# Nanobody substitutions against a Prochlorococcus thioredoxin family protein

The target was a thioredoxin family protein from Prochlorococcus.

Target sequence: MNSEVLILYSRKGCCLCQTLEKKLSRICLDNLNPSIELTIVDIDSKTVSLDIQMKYTNEVPVIVLDSTRLLKKIELPRVSPRLKEDMLLSWIQKNLNILYKKV

Starting nanobody, numbered sequentially along the chain: QVQLVESGGGLVQAGGSLRLACIASGRTSSLKMTAWFRQAPGKEREFVAAIDRSGGSTYYGESVKGRFTISRDNAKNTVYLQMNRLKPEDTAVYFCAAGKYRYNKYYEADSYQFWGQGTQVTVSS

Structure prediction before any mutation:
């Protein structure tokens, strides 16, 4: 019900996207506060609206917080796919702290 | 950290039924998707079915739609594949796969981080 989601917009053939996907799949998202789910969206899938595809076609990879608590979707800053898993996890936590503090 | 064990494979006559089970152990609370894939000799691995833990949504490959049913029992950390009206072309090694994340390309093997060893299903004519 109060499901908080990180969406990774991604694309096949995007090396930066693939690297980030792998790091996200390996880190322990259970350690985040608040608890958050990861959803990976390939923007070229037939289930993705044209609006989303056009918005991100030259921007992937992009991480978006889709928050039912904040009632909005918020793009996170771009992060290098080369960051180590521990740096990526802490970076995500920092952004979550900032976004939820503003509520 | 997650282990998947398939069971229920075997030899069955065409037209028969078989139920596969995928039993998960370890840190199973982090799993969001479970899927079945199959690979026949000399063929590419094929998506069979997937189930979303959170939403209860189910997905099927075209070749099995209407004949196979994926389901789960959260109390037993088990996902089932009920296979009805089996055909010789269903003969394959069936693999259970699980993912930590929802992914809109649930039909791709690369979407899944954990894999079982596979169980043989043989359908005789």
């Amino acid at each position: 019900m109060n499901s908080e989601v990180l969406i990774l917009y991604s694309r096949k053939g995007c090396c930066l996207c693939q690297t980030l996907e792998k790091k996200l799949s390996r880190i322990c998202l259970d350690n985040l506060n608040p608890s958050i789910e990861l959803t990976i969206v390939d923007i070229d899938s037939k289930t993705v609206s044209l609006d989303i595809q056009m918005k991100y076609t030259n921007e992937v990879p992009v991480i978006v917080l889709d928050s039912t608590r904040l009632l909005k979707k918020i793009e996170l800053p771009r992060v290098s796919p080369r960051l180590k898993e521990d740096m990526l996890l802490s970076w995500i936590q920092k952004n979550l702290n900032i976004l939820y503090k503003k509520v | 950290q997650v282990q998947l064990v398939e069971s229920g494979g075997g030899l069955v006559q065409a037209g028969g039924s078989l139920r596969l089970a995928c039993i998960a152990s370890g840190r199973t609370s982090s799993l969001k998707m479970t899927a079945w894939f199959r690979q026949a000799p000399g063929k590419e691995r094929e998506f069979v079915a997937a189930i979303d833990r959170s939403g209860g949504s189910t997905y099927y490959g075209e070749s099995v739609k209407g004949r196979f049913t994926i389901s789960r029992d959260n109390a037993k950390n088990t996902v089932y594949l009920q296979m009805n009206r089996l055909k010789p072309e269903d003969t394959a090694v069936y693999f259970c796969a699980a993912g930590k994340y929802r992914y809109n390309k649930y039909y791709e093997a690369d979407s899944y981080q954990f894999w079982g060893q596979g169980t043989q299903v043989t359908v005789s004519s």

All structures and outcomes here were predicted by a model, and none was measured.

## Y101A+Y103F+N104D

These CDR3 residues had no assignable contacts, because the starting nanobody could not be placed confidently on the target. The predicted binding outcome was a loss. The variant could not be placed either, so contacts offered no explanation.

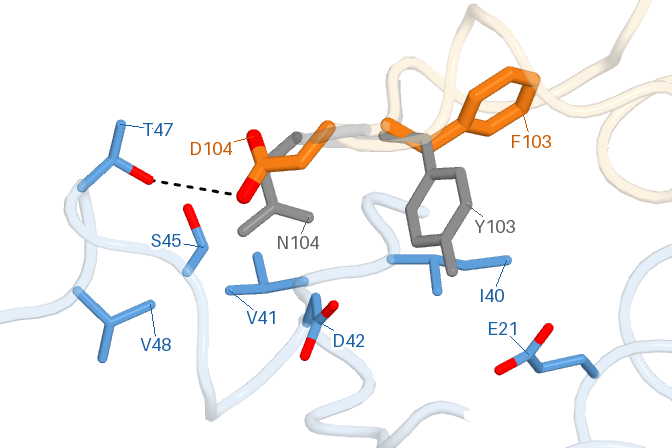
N104D and Y103F are shown with target E21, I40 and D42, with old side chains gray, new ones orange and target residues blue. In every panel, a dashed line is a polar contact in that particular model; the discussion ignores those that don't recur across predictions.

## R102K+Y103R+K105D

These substitutions rearranged the charges of CDR3 in the starting design. Once they were made, the modelled interaction was greatly strengthened, and the variant became the parent.

K102 formed a backbone-to-backbone hydrogen bond with target strand residue I40. R103 packed on I40 and formed a salt bridge with target helix residue E21. D105 paired with target K12 and rested against D42. Complementary charges probably helped anchor the loop, although R103 also lay near the positive K12 and D105 near the negative D42. No single substitution could be credited.

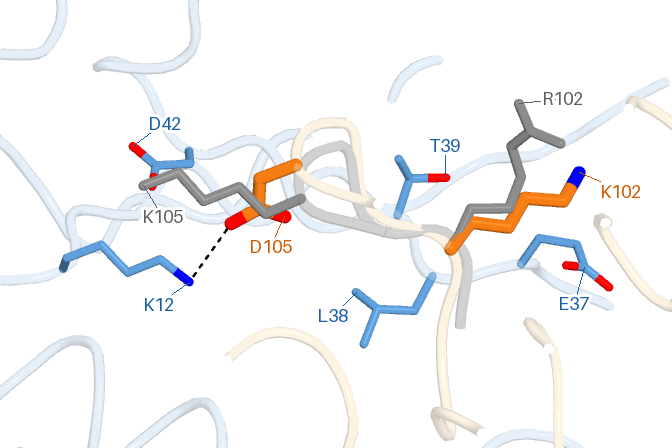
R102K and K105D are shown with target K12, T39 and D42.

## Y101L+R103G+Y107R

Binder Y101 had packed on target S25, L38 and I40, R103 had paired with E21, and Y107 had touched K46 and hydrogen-bonded to S45. The variant was predicted to be a far inferior binder, with no reliable pose. Glycine could not keep the salt bridge, and an arginine near target K46 may have been repelled.

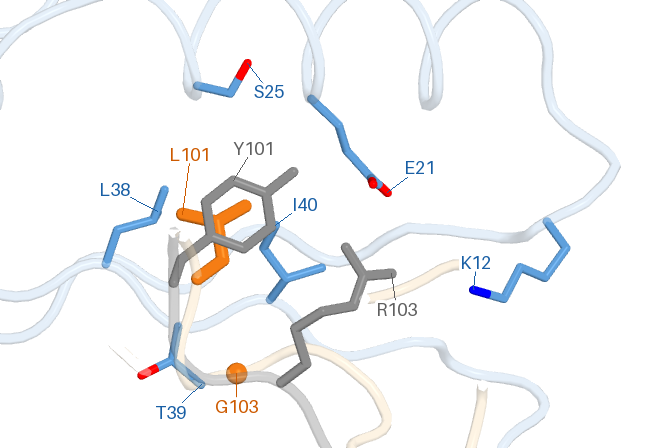
Y101L and R103G are overlaid on the parent's pose with target E21, S25, L38 and I40.

## K102N

Binder K102 had held target I40 through its backbone. The model suggested that K102N left affinity about where it was, and the parent was kept.

Asparagine preserved that bond, which presumably did not require lysine's charge. Elsewhere, binder N104 gained packing on target D42, while K100 lost its packing on S25 and Y107 its hydrogen bond to S45.

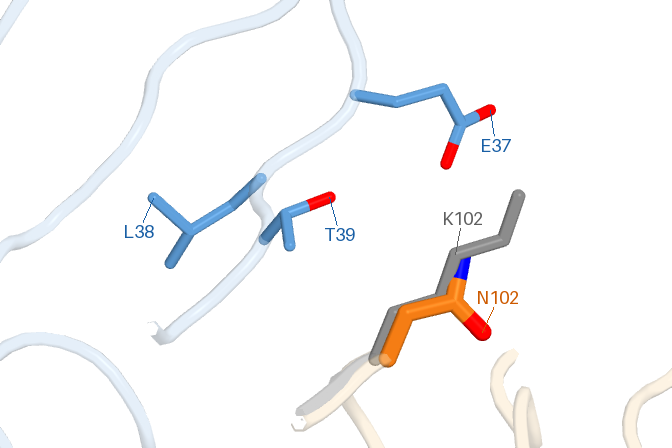
K102N is shown with target E37, L38 and T39.

## D110I

Binder D110 had only grazed target K12. The computed binding outcome was a wash, so the parent stayed. Isoleucine made equally little contact, suggesting that the position was too peripheral for its charge to matter.

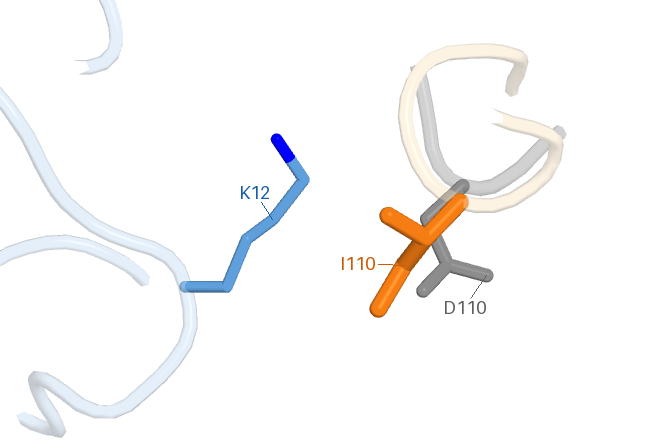
D110I is shown with target K12.

## Y101I+N104S+E108L

Binder Y101 had lain against target S25, L38 and I40, and E108 had brushed K12. N104 had made a backbone-to-backbone bond with I40, packed on V41 and hydrogen-bonded to the D42 backbone.

With these substitutions, the predicted interaction was severely undermined and the pose became uncertain. The shorter serine may have failed to reproduce asparagine's contacts, but its effect was not isolated.

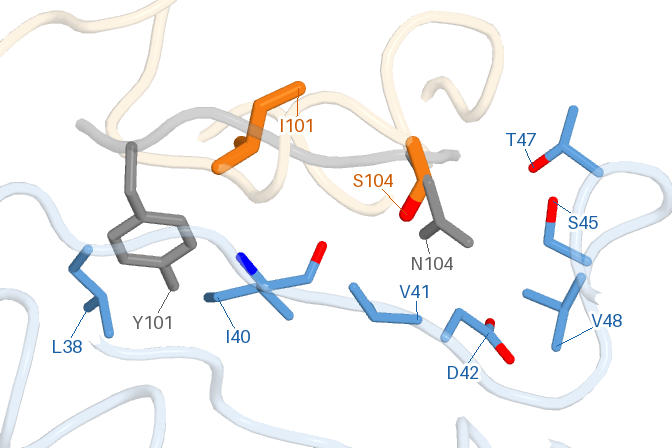
Y101I and N104S are overlaid on the parent's pose with target L38, I40, V41 and D42.

## K102G+R103I+N104G

These binder residues had all contacted target I40, with R103 also reaching E21. The variant was expected to be a much poorer binder and could not be docked confidently. Isoleucine removed the charge facing E21, and two glycines probably loosened the segment that paired with the target strand.

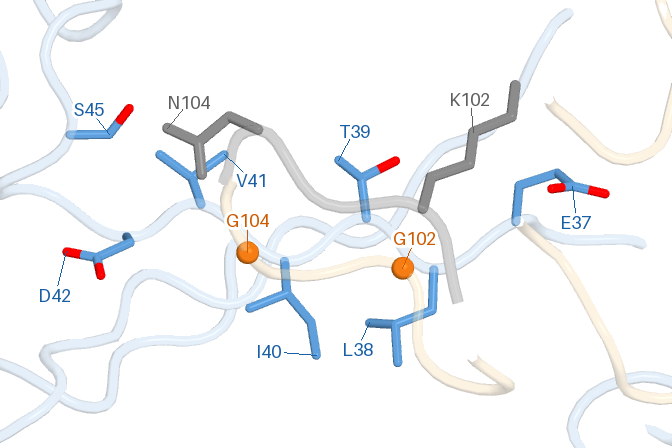
K102G and N104G are overlaid on the parent's pose with target T39, I40, V41 and D42.

## K100S+N104Y+E108S

Binder K100 had packed on target S25 and hydrogen-bonded to its backbone. N104 had lain along I40 to D42, and E108 had barely reached K12.

The model put affinity far lower than before and found no dependable pose. Tyrosine may have been too bulky for the asparagine site, although either serine could have contributed.

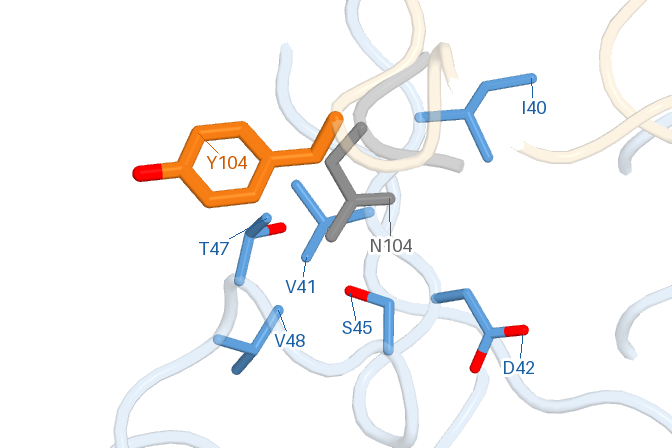
N104Y is shown with target I40, V41, D42 and T47.

## D105E

Binder D105 had formed a salt bridge with target K12 while pressed against D42. Against the parent, the predicted outcome was a large loss, and the pose was no longer secure.

Glutamate kept the charge and added just one methylene group. The site therefore seemed sensitive to length, perhaps because the longer acid crowded target D42.

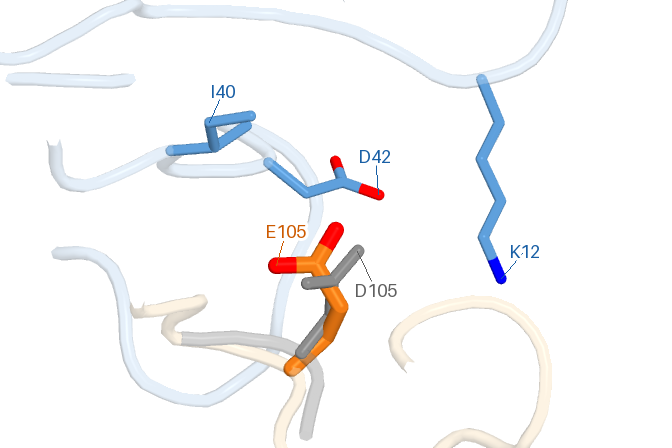
D105E is shown with target K12, I40 and D42.

## K102M+R103F+N104V

This binder segment had supplied two backbone bonds to target I40 and the salt bridge to E21. Once it was made hydrophobic, the modelled interaction was badly weakened, with no convincing pose. Nonpolar side chains could replace neither arginine's charge nor asparagine's amide, a likely reason for the loss.

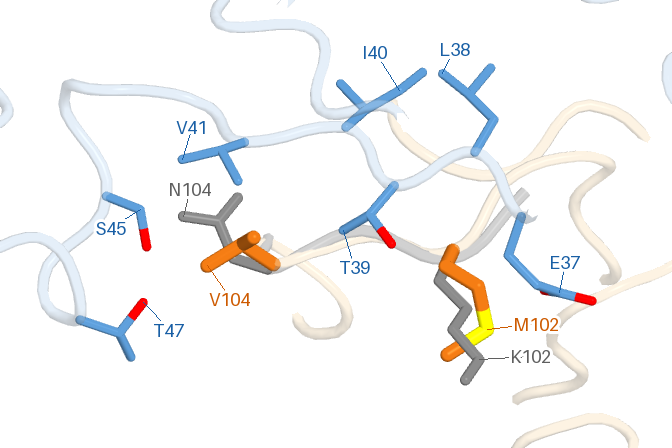
K102M and N104V are overlaid on the parent's pose with target T39, I40, V41 and T47.

## K100H+K102L+R103W

Binder K100, K102 and R103 had contacted target S25, I40 and E21, respectively. With the substitutions installed, the nanobody was predicted to bind far less well, and its placement was unresolved. The loop had given up three basic residues, including the partner of E21, which tryptophan probably could not replace.

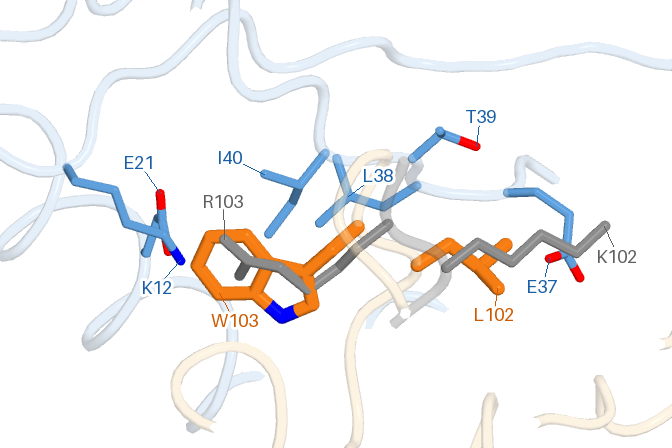
K102L and R103W are overlaid on the parent's pose with target K12, E21 and I40.

## Y101I+E108L+Q113D

Binder Y101 had packed on target S25, L38 and I40, E108 had only skimmed K12, and Q113 had made no steady contact. The model suggested that affinity fell sharply, and it gave no trustworthy pose. The contacts did not reveal which substitution was responsible.

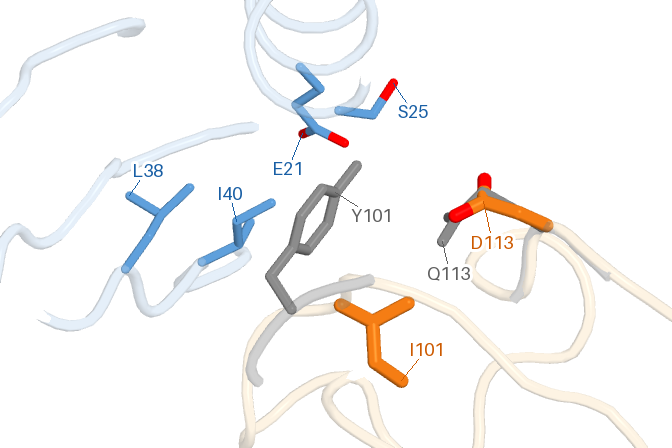
Y101I and Q113D are overlaid on the parent's pose with target S25, L38 and I40.

## N104E

Binder N104 had fitted against target I40, V41 and the backbone of D42. The computed outcome was a heavy loss, without a well-defined pose.

This single substitution showed that the position was sensitive. Glutamate was longer, lacked a side-chain hydrogen-bond donor and brought negative charge near target D42, any of which could have hurt.

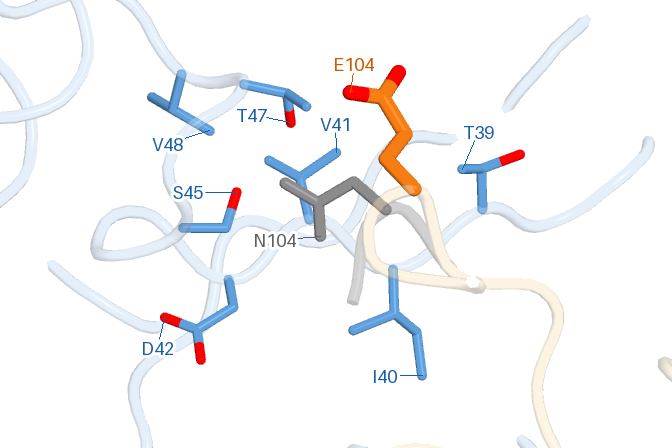
N104E is shown with target I40, D42, S45 and T47.

## Y101I

Binder Y101 had covered target S25, L38 and I40, between helix and strand. Once Y101I was made alone, the predicted interaction was strengthened, and this variant became the parent.

Isoleucine kept those contacts and added target L24, although binder K100 stopped packing on S25. A compact, branched side chain probably fitted this largely hydrophobic patch better than a ring. The earlier losses involving Y101I thus likely arose from its companions, and both combinations had included E108L.

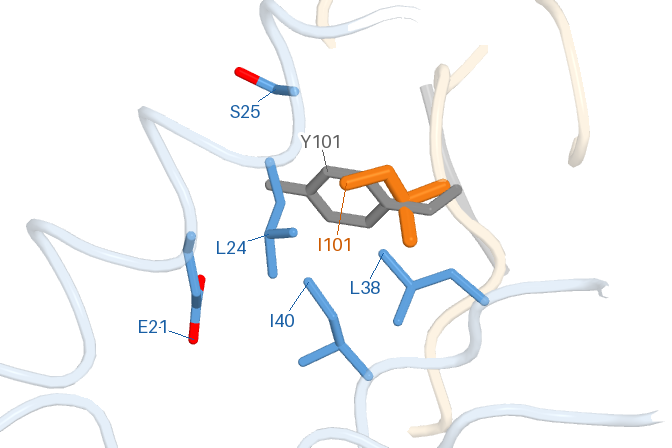
Y101I is shown with target L24, S25, L38 and I40.

## G55D+N104S+Q113D

Binder G55, in CDR2, and Q113 had no steady target contacts. In this parent, N104 had hydrogen-bonded to target T47 as well as holding I40 to D42.

The variant was predicted to be a markedly inferior binder and could not be positioned reliably. Losing asparagine's contacts was a plausible cause, but the two new acids could not be excluded.

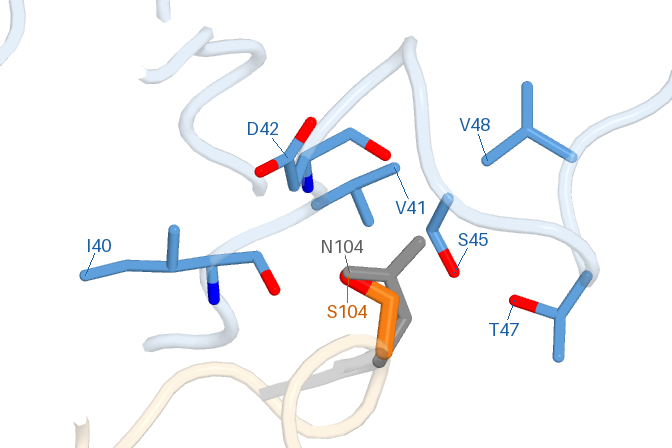
N104S is overlaid on the parent's pose with target I40, V41, D42 and T47.

## G99A+D105T

Binder G99 had made no steady contact, while D105 had lain between the opposite charges of target K12 and D42. The model placed affinity higher than before, and both substitutions were carried forward.

A99 likewise made no steady contact, and T105 only lightly touched target D42 and S45. Binder N104 gained a hydrogen bond to S45 as Y107 lost one. Threonine gave up the K12 salt bridge but may have relieved repulsion from D42, and alanine may have stiffened the loop. Their effects were not separated.

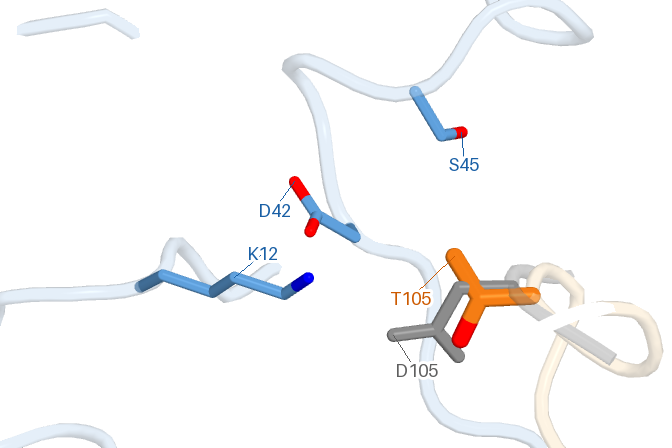
D105T is shown with target K12, D42 and S45.

## The final design and the target's preferences

The best design carried G99A+Y101I+R102K+Y103R+K105T. It had a confident modelled interface and was predicted to bind far better than the start.

Final sequence: QVQLVESGGGLVQAGGSLRLACIASGRTSSLKMTAWFRQAPGKEREFVAAIDRSGGSTYYGESVKGRFTISRDNAKNTVYLQMNRLKPEDTAVYFCAAAKIKRNTYYEADSYQFWGQGTQVTVSS

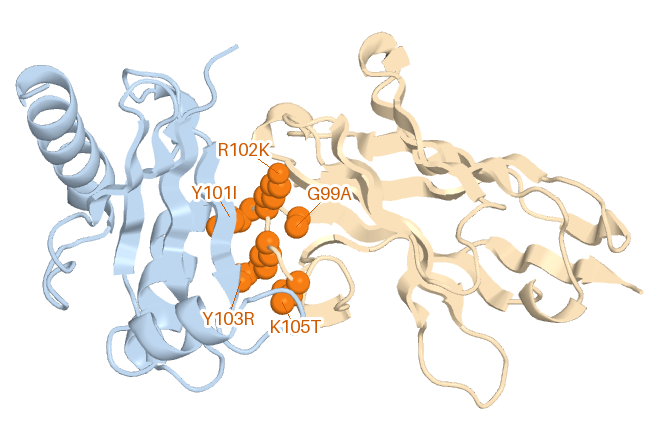
The final complex is shown with the target pale blue, the binder pale orange and side chains that differ from the start as orange spheres.

The predictions favored a CDR3 paired with the target strand at I40 through the backbones of binder residues 102 and 104. Position 101 preferred isoleucine to tyrosine against target L24, S25, L38 and I40. Position 102 accepted lysine or asparagine. Position 103 appeared to need a positive side chain reaching target E21, although arginine was never replaced alone. Position 104 favored asparagine, which packed on target V41 and hydrogen-bonded to S45, T47 and the D42 backbone. Position 105 suited a short side chain and did not need a charge.

Around this core, binder E108 formed a salt bridge with target K12, and Y107 packed on K46. Outside CDR3, binder K32 paired with target D30, and S54 hydrogen-bonded to E37.

The predictions argued most directly against glutamate at binder position 104 or 105, both near target D42. They also disfavored combinations that replaced R103, N104 or E108, including those that filled positions 102 to 104 with glycines or hydrophobic residues.